The target was a protein-tyrosine-phosphatase from Bacteroidota.

Target sequence: MNVLFVCLNNLCRSPIAEGILRKMYLEQGIKGKVDSAGFESFHINDAPDPCAIRITSKHGIDISQKKARLFRADDFDTFDHIFVMDIKNMQDVQEVARNEADMKKVDFLYNCIYPGKNISVPNPCSKDEKILDEIFEKLKKSCEVIASKALKINHN

Starting binder sequence: SDKLYDVIVELQKEYVKKGKENGIKVDPKIFNKSPFRKLIFEAQDMVKDDISEKSIRKLVRKMIKKVLKENLSKDDFDELIKLVDN

Predicted starting complex, target first:
């Protein structure tokens, strides 16, 4: 099961989620691609935000080599599921989508833990350590749901 | 291709850096708006063939200048283009 996370700049929320899920795939023997992308061409090839590197490192996850990239139309061919962080990201993905089948792959990340609520993932970078930790735990819980679904596919 | 995206970010950063060094504020967020995103999609179609890096650079400079012209004063635009494109 191939999974893509998208946020606006691909420097914070989506690299964190990518790192978390990739670690779960490795630990659980799940086969699949895990990646992240954004919509800001100015940030292409930038490393993740220092706060994102710090919080993931605190949990044994190294994202320091991630390079920001743009979301592309062919990502709809590569990935089975595309998770957005907020309404703006949903609109940005829809502008790239070629048809309704592409958009069927797209959902809000927090719908994994709050079904049907379309709750946004707050941008943690520029917030205090407690808020960053809280967002990290919700991202982790969302990734646990994704990894659980990926395991069911592999065993079936 | 990957070369197009590398050139896009390289040249954007060059104009922003040269502007900053010369008292011309270029807000990089101007490149995140729909007009520039549409230019990227059009450029992808044009560079699918074996197009030289020199041609890609000319195309991307043209795209960036279009956005800069809409977001800077005439004097700042003319000065910045002279500093970068000479």
């Amino acid at each position: 099961m191939n999974v893509l996370f998208v946020c606006l700049n691909n420097l914070c929320r989506s690299p964190i989620a990518e790192g978390i899920l990739r670690k779960m795939y490795l630990e659980q023997g799940i086969k699949g691609k895990v990646d992240s992308a954004g919509f800001e061409s100015f940030h292409i090839n930038d490393a993740p935000d220092p706060c994102a590197i710090r919080i993931t490192s605190k949990h044994g996850i190294d994202i320091s080599q991630k390079k920001a990239r743009l979301f592309r139309a062919d990502d709809f061919d590569t990935f089975d599921h595309i998770f957005v962080m907020d309404i703006k990201n949903m609109q940005d993905v829809q502008e790239v989508a070629r048809n309704e089948a592409d958009m069927k792959k797209v959902d809000f990340l927090y719908n994994c833990i709050y079904p049907g609520k379309n709750i946004s993932v707050p941008n943690p970078c520029s917030k205090d350590e407690k808020i960053l930790d809280e967002i990290f735990e919700k991202l982790k819980k969302s990734c646990e749901v994704i990894a659980s679904k990926a395991l069911k596919i592999n065993h079936n | 291709s990957d070369k197009l995206y590398d050139v896009i970010v390289e040249l954007q950063k060059e104009y922003v850096k040269k502007g900053k060094e010369n008292g011309i504020k270029v807000d990089p967020k101007i490149f995140n708006k729909s007009p520039f995103r549409k230019l990227i999609f059009e450029a992808q179609d044009m560079v699918k063939d074996d197009i030289s890096e020199k041609s890609i650079r000319k195309l991307v400079r043209k795209m960036i200048k279009k956005v800069l012209k809409e977001n800077l004063s005439k004097d700042d635009f003319d000065e910045l283009i002279k500093l970068v494109d000479n």

None of these binders was made or assayed, and all structures and effects on binding are predictions.

## Position 12

Once Q to I at binder position 12 was in the sequence, predicted affinity was lower. Q12, in helix 1, had rested against target S41 and F42, hydrogen bonding to the serine and to the F42 backbone. The mutant could not be docked reliably, perhaps because isoleucine has no polar group to supply those bonds.

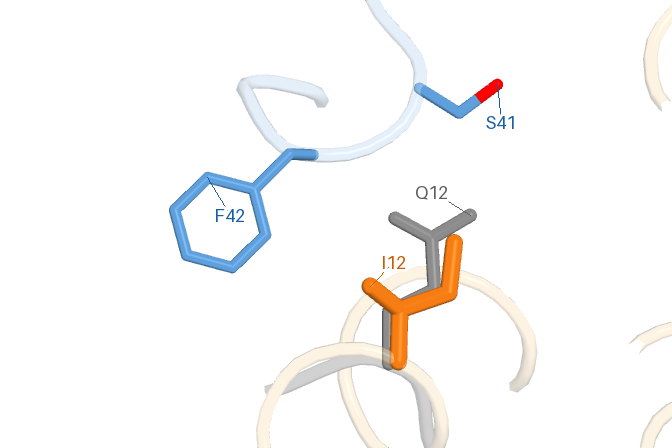
Q to I at position 12 beside target S41 and F42, with the old side chain gray, the new one orange and target residues blue. These views use one predicted model apiece and draw its polar contacts as dashes; the description keeps to bonds found in a majority of the models.

## Position 6

The effect of D to M at position 6 on binding was predicted to be unfavorable. D6, also in helix 1, had hydrogen bonded to target N45, and methionine is a poor substitute for a carboxylate in that role. This mutant also lacked a dependable bound model, so the starting design remained the current lead.

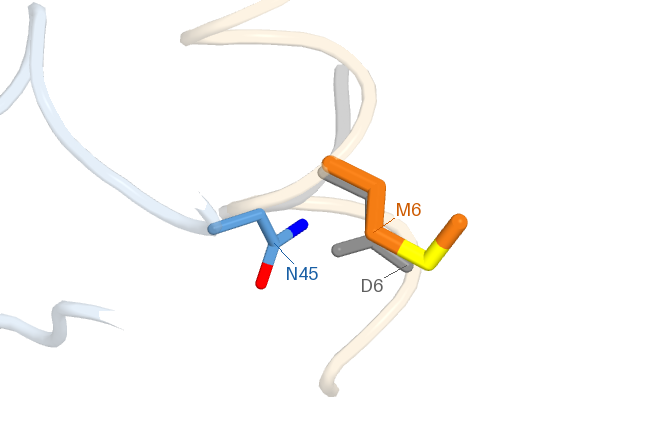
D to M at position 6, near target N45.

## Positions 5 and 34

After Y to D at position 5 and S to R at position 34, modelled binding improved greatly, and both mutations were carried forward. Y5 in helix 1 had packed against target I44, L70 and R72, whereas D5 kept only I44. In helix 3, S34 had merely grazed target E95, but the longer, positive R34 formed salt bridges with D92 and E95. Better charge matching may explain the gain, although neither mutation was tested alone.

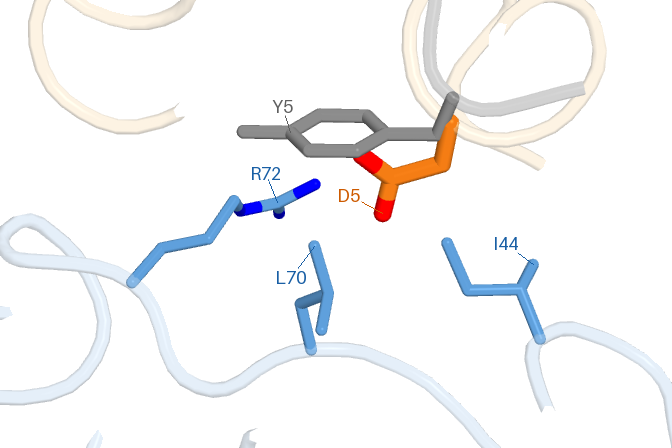
Y to D at position 5, with target I44, L70 and R72.

## Tyrosine at position 32

The mutant with N to Y at position 32 underperformed the current lead in predicted binding. N32 in helix 2 had lain against target E40. Tyrosine kept that contact, extended to F42 and H43, and hydrogen bonded to H43, while binder R34 gained packing against target E95. These added contacts did not explain the decline.

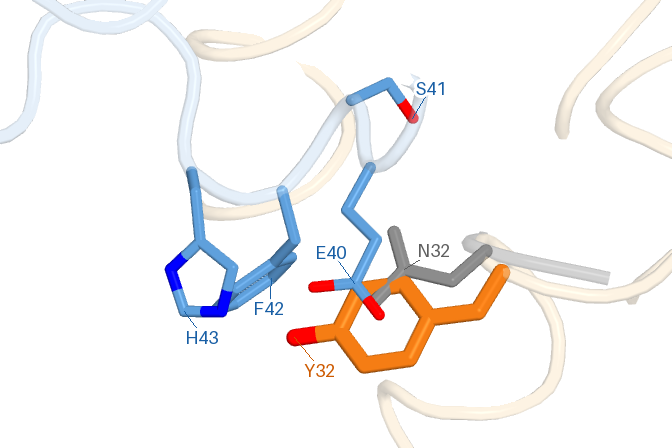
N to Y at position 32, with target E40, S41, F42 and H43.

## Histidine at position 32

For N to H at position 32, the computed change in binding was an increase, and the mutation joined the current lead. H32 kept the packing on target E40, added packing on F42 and hydrogen bonded to the F42 backbone. Its compact, polar ring may have reached a backbone group that neither the shorter asparagine nor the bulkier tyrosine engaged.

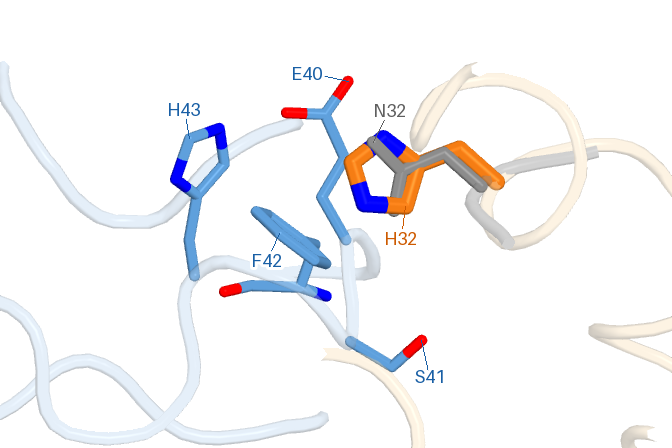
N to H at position 32, with target E40, S41, F42 and H43.

## Positions 34 and 37

With R to K at position 34 and R to A at position 37 in place, predicted affinity was far lower. In the current lead, R34 formed a salt bridge with target E95, while R37, also in helix 3, paired with D92 and packed against F39. No trustworthy complex emerged for the mutant. Lysine preserves charge whereas alanine removes both charge and reach, so the loss of R37 was the likelier cause, though it was not isolated.

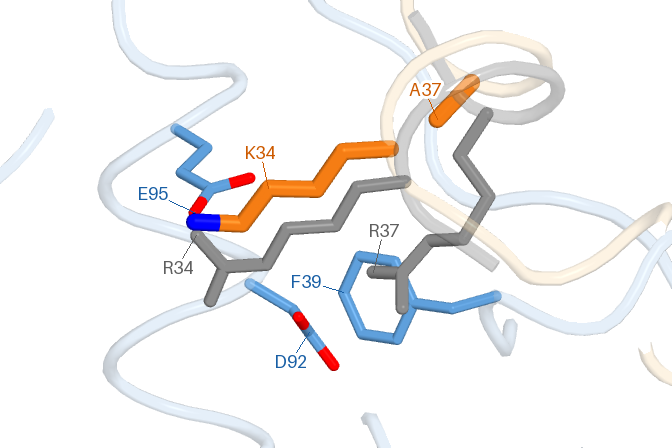
R to K at position 34 and R to A at position 37, with target F39, D92 and E95.

## Positions 9 and 44

The joint effect of V to G at position 9 and Q to R at position 44 was predicted to be favorable, and both entered the current lead. V9 in helix 1 had packed against target F42 and I44, while glycine only brushed S41 and I44. Binder R44 in helix 3 lay against target R72, as the glutamine had, now bringing like charges together. Elsewhere, binder D5 and I40 lost their packing on target I44 and L70, respectively.

Binder K13, however, gained hydrogen bonds to the backbone of target F42 and I44. Removing the valine side chain may have let this loop settle closer to K13, but the contributions of the two mutations could not be separated.

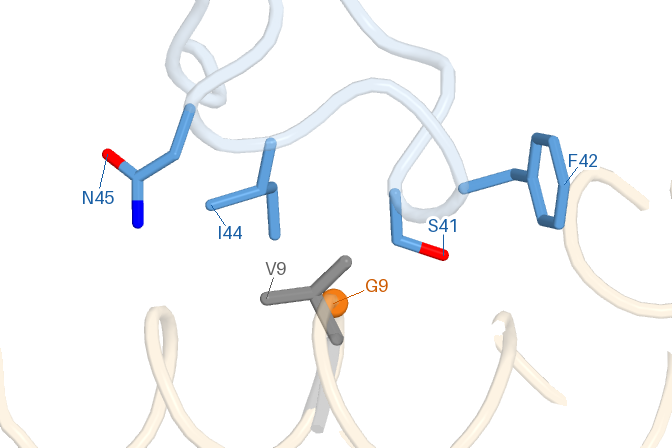
V to G at position 9, with target S41, F42, I44 and N45.

## Positions 8 and 12

Following I to V at position 8 and Q to T at position 12, modelled binding was reduced. V8 in helix 1 packed against target I44, which I8 had only skimmed, and binder F31 and F36 gained contacts with target S41. T12, however, lost the glutamine's hydrogen bonds and scarcely reached S41 and F42. Together with the isoleucine mutant, this suggested that position 12 needed both length and polarity.

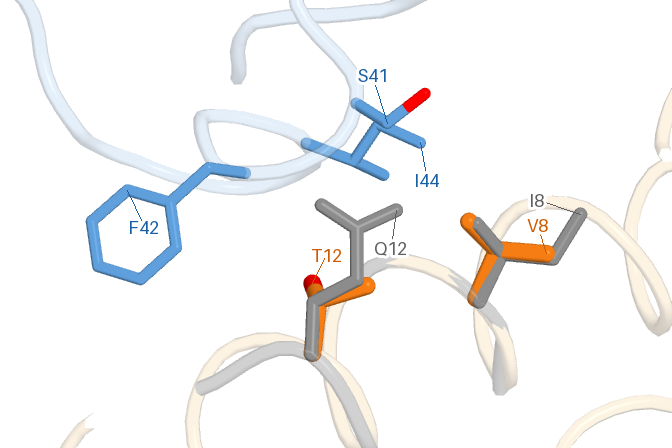
Q to T at position 12 and I to V at position 8, with target S41, F42 and I44.

## Positions 16 and 31

The mutant combining V to D at position 16 with F to M at position 31 fell far behind the current lead in predicted binding. Position 16 in helix 1 still packed against target F42, and position 31 in helix 2 still made only slight contact with S41. The contacts alone gave no explanation, but pressing a carboxylate against an aromatic ring in place of valine plausibly carried a desolvation cost.

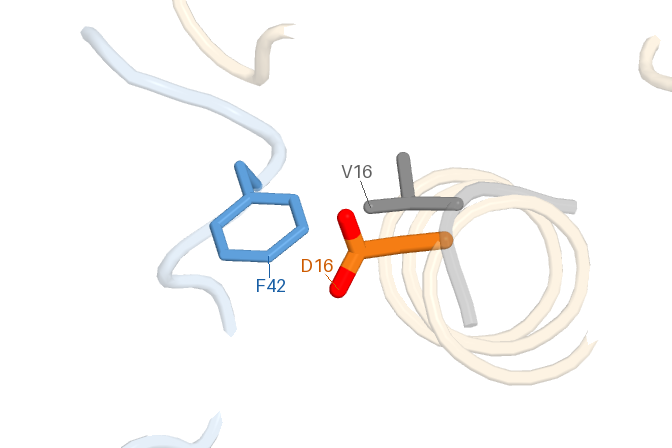
V to D at position 16, beside target F42.

## Position 5

For D to L at position 5, the computed change in binding was a large decrease. In the current lead, D5 had by now formed a salt bridge with target R72. Leucine gave this up and made only glancing contact with I44 and L70. The site thus appeared to favor an acid over a hydrophobic side chain, consistent with the earlier replacement of tyrosine.

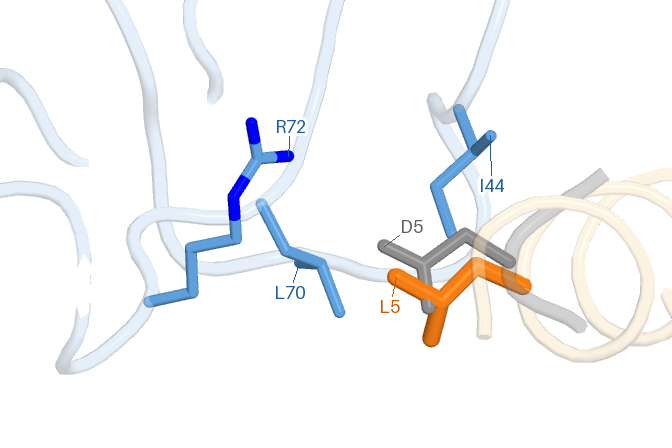
D to L at position 5, with target I44, L70 and R72.

## Positions 51 and 83

Once I to T at position 51 and L to E at position 83 were introduced, predicted affinity was essentially unchanged, and the current lead was retained. These positions, in a loop and in helix 5, made no persistent contact with the target before or after, which probably explained their tolerance of polar residues.

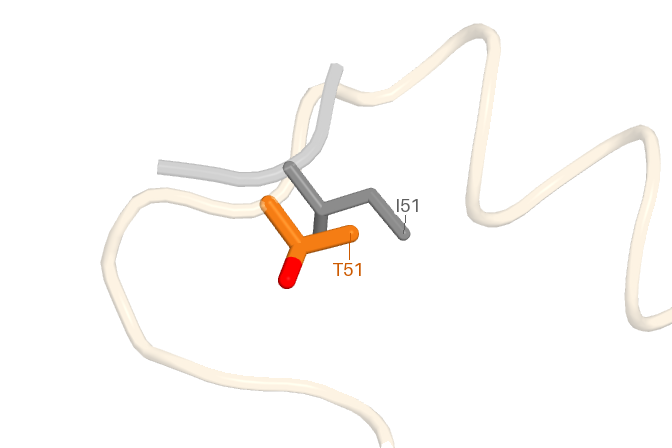
I to T at position 51, with no target residue near enough to show.

## Positions 77 and 85

The effect of F to Y at position 77 and D to G at position 85 on binding was predicted to be negligible, and neither was kept. Both lay in helix 5, and neither the old nor the new residues engaged the target consistently.

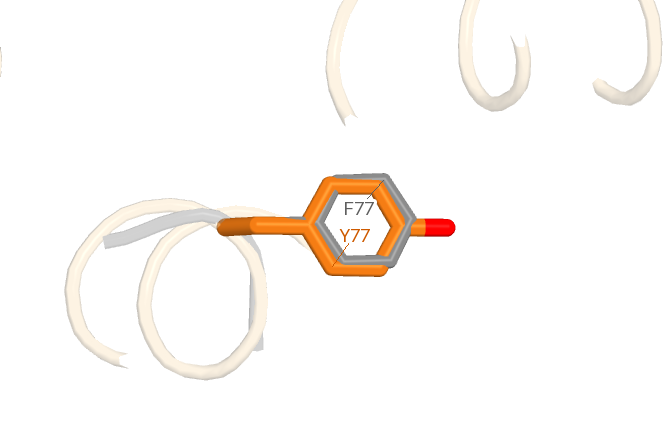
F to Y at position 77, with no target residue within drawing range.

## Positions 6 and 44

After D to G at position 6 and R to Y at position 44, modelled binding was greatly reduced. G6 lost the hydrogen bond to target N45, and binder K13 lost its bond to the backbone of target I44. Binder Y44 still packed against target R72, without the like-charge pairing, and binder D5, Q12 and F31 gained contacts with the target, but these evidently did not compensate. The result agreed with the methionine mutant in pointing to D6, although the tyrosine may have contributed.

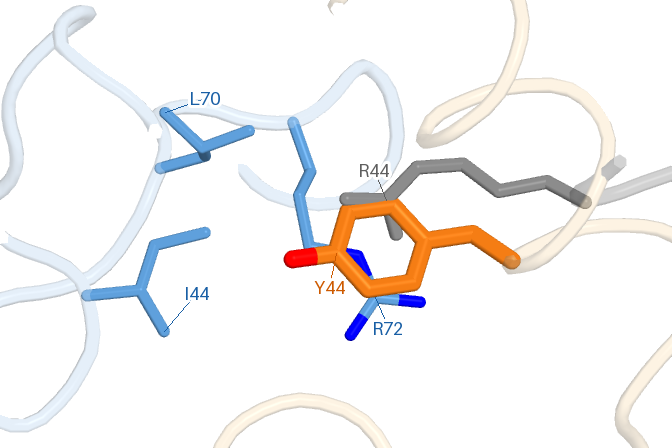
R to Y at binder position 44, with target I44, L70 and R72.

## Positions 34 and 41

The mutant carrying R to P at position 34 and F to R at position 41 roughly matched the current lead in predicted binding and was not adopted. P34 lost the salt bridge to target E95, while binder position 41 in helix 3 had no stable target contact with either residue. That bridge therefore seemed dispensable, unless R41 compensated in a way the contacts did not reveal.

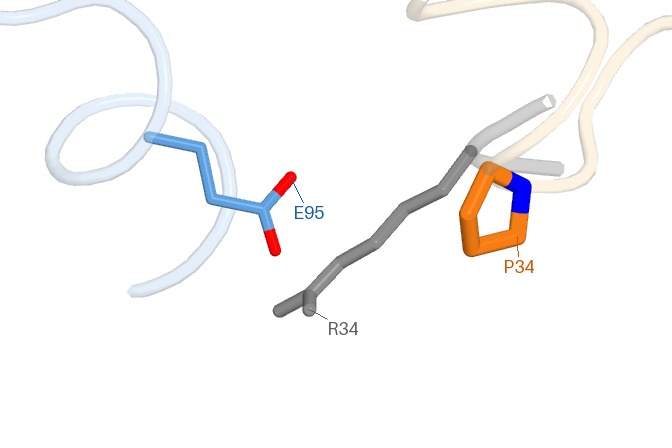
R to P at position 34, near target E95.

## Positions 31 and 36

For F to Y at position 31 with F to S at position 36, the computed change in binding was a decrease. Both phenylalanines had lightly touched target S41. Y31 packed against target F42, while S36 in helix 3 had no lasting contact. Binder H32 gained a hydrogen bond to the target S41 backbone, but Q12 lost its packing on F42. The tyrosine may have crowded Q12, or the small serine may have loosened the binder's own packing.

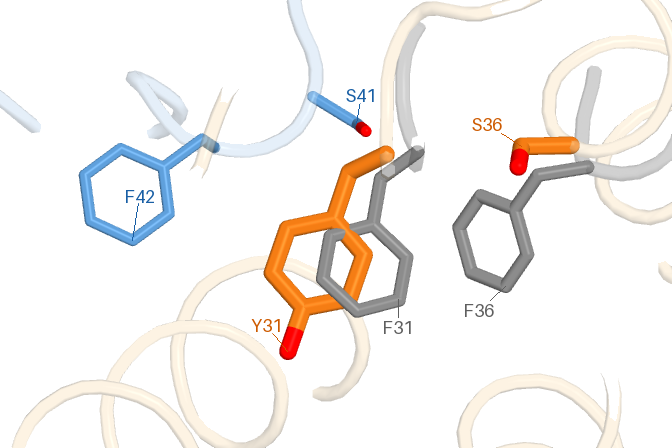
F to Y at position 31 and F to S at position 36, with target S41 and F42.

## Position 34

Once R to E at position 34 was in the sequence, predicted affinity was lower. The salt bridge to target E95 vanished, and glutamate found no steady partner. Since the proline mutant had lost the same bridge at little cost, repulsion from the acidic D92 and E95 was a likelier explanation than the missing contact alone.

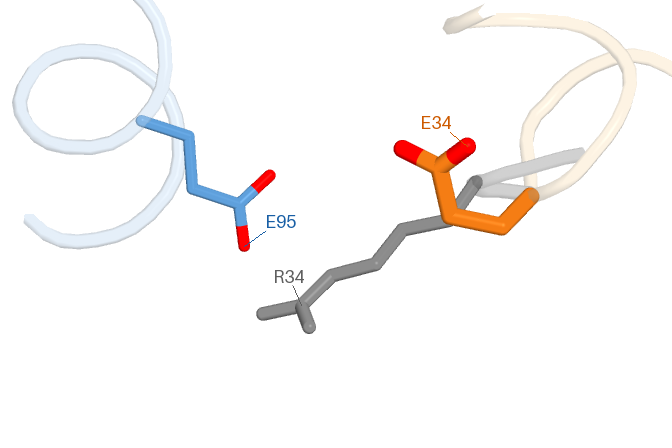
R to E at position 34, near target E95.

## The resulting design and the target's preferences

The best design carried Y to D at position 5, V to G at position 9, N to H at position 32, S to R at position 34 and Q to R at position 44. It was predicted to bind far better than the starting design, through a confidently modelled interface.

Final binder sequence: SDKLDDVIGELQKEYVKKGKENGIKVDPKIFHKRPFRKLIFEARDMVKDDISEKSIRKLVRKMIKKVLKENLSKDDFDELIKLVDN

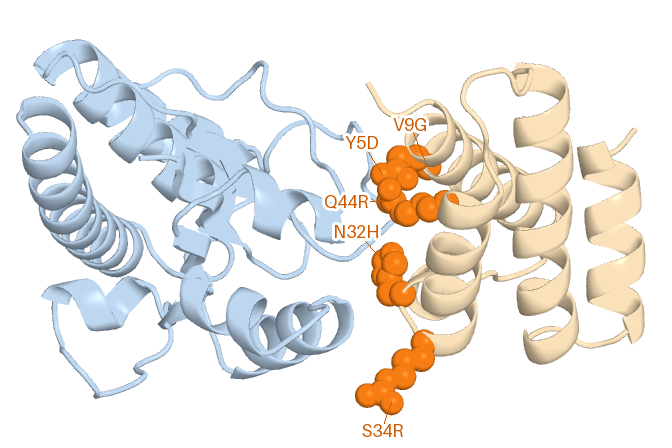
The final complex, with the target pale blue, the binder pale orange and side chains that differ from the start as orange spheres.

The predictions favored a binder built around the target loop from E40 to D46. Long polar side chains at binder Q12 and K13, and a compact polar ring at H32, hydrogen bonded to its backbone, while nonpolar V16 and P28 covered target F42. Binder D6 bonded to target N45, and K13 also paired with D46. On either side, the models favored complementary charge: acids at binder positions 2 and 5 for target R72, and arginine at 37, and less critically 34, for target D92 and E95. G9 and R44 were favored only as a pair.

The predictions argued against shorter or nonpolar residues at binder position 12, loss of the aspartate at 5 or 6, tyrosine at 32 and an acid at 34. More tentatively, because the mutations came in pairs, they discouraged an acid at 16, alanine at 37, and tyrosine at 31 with serine at 36.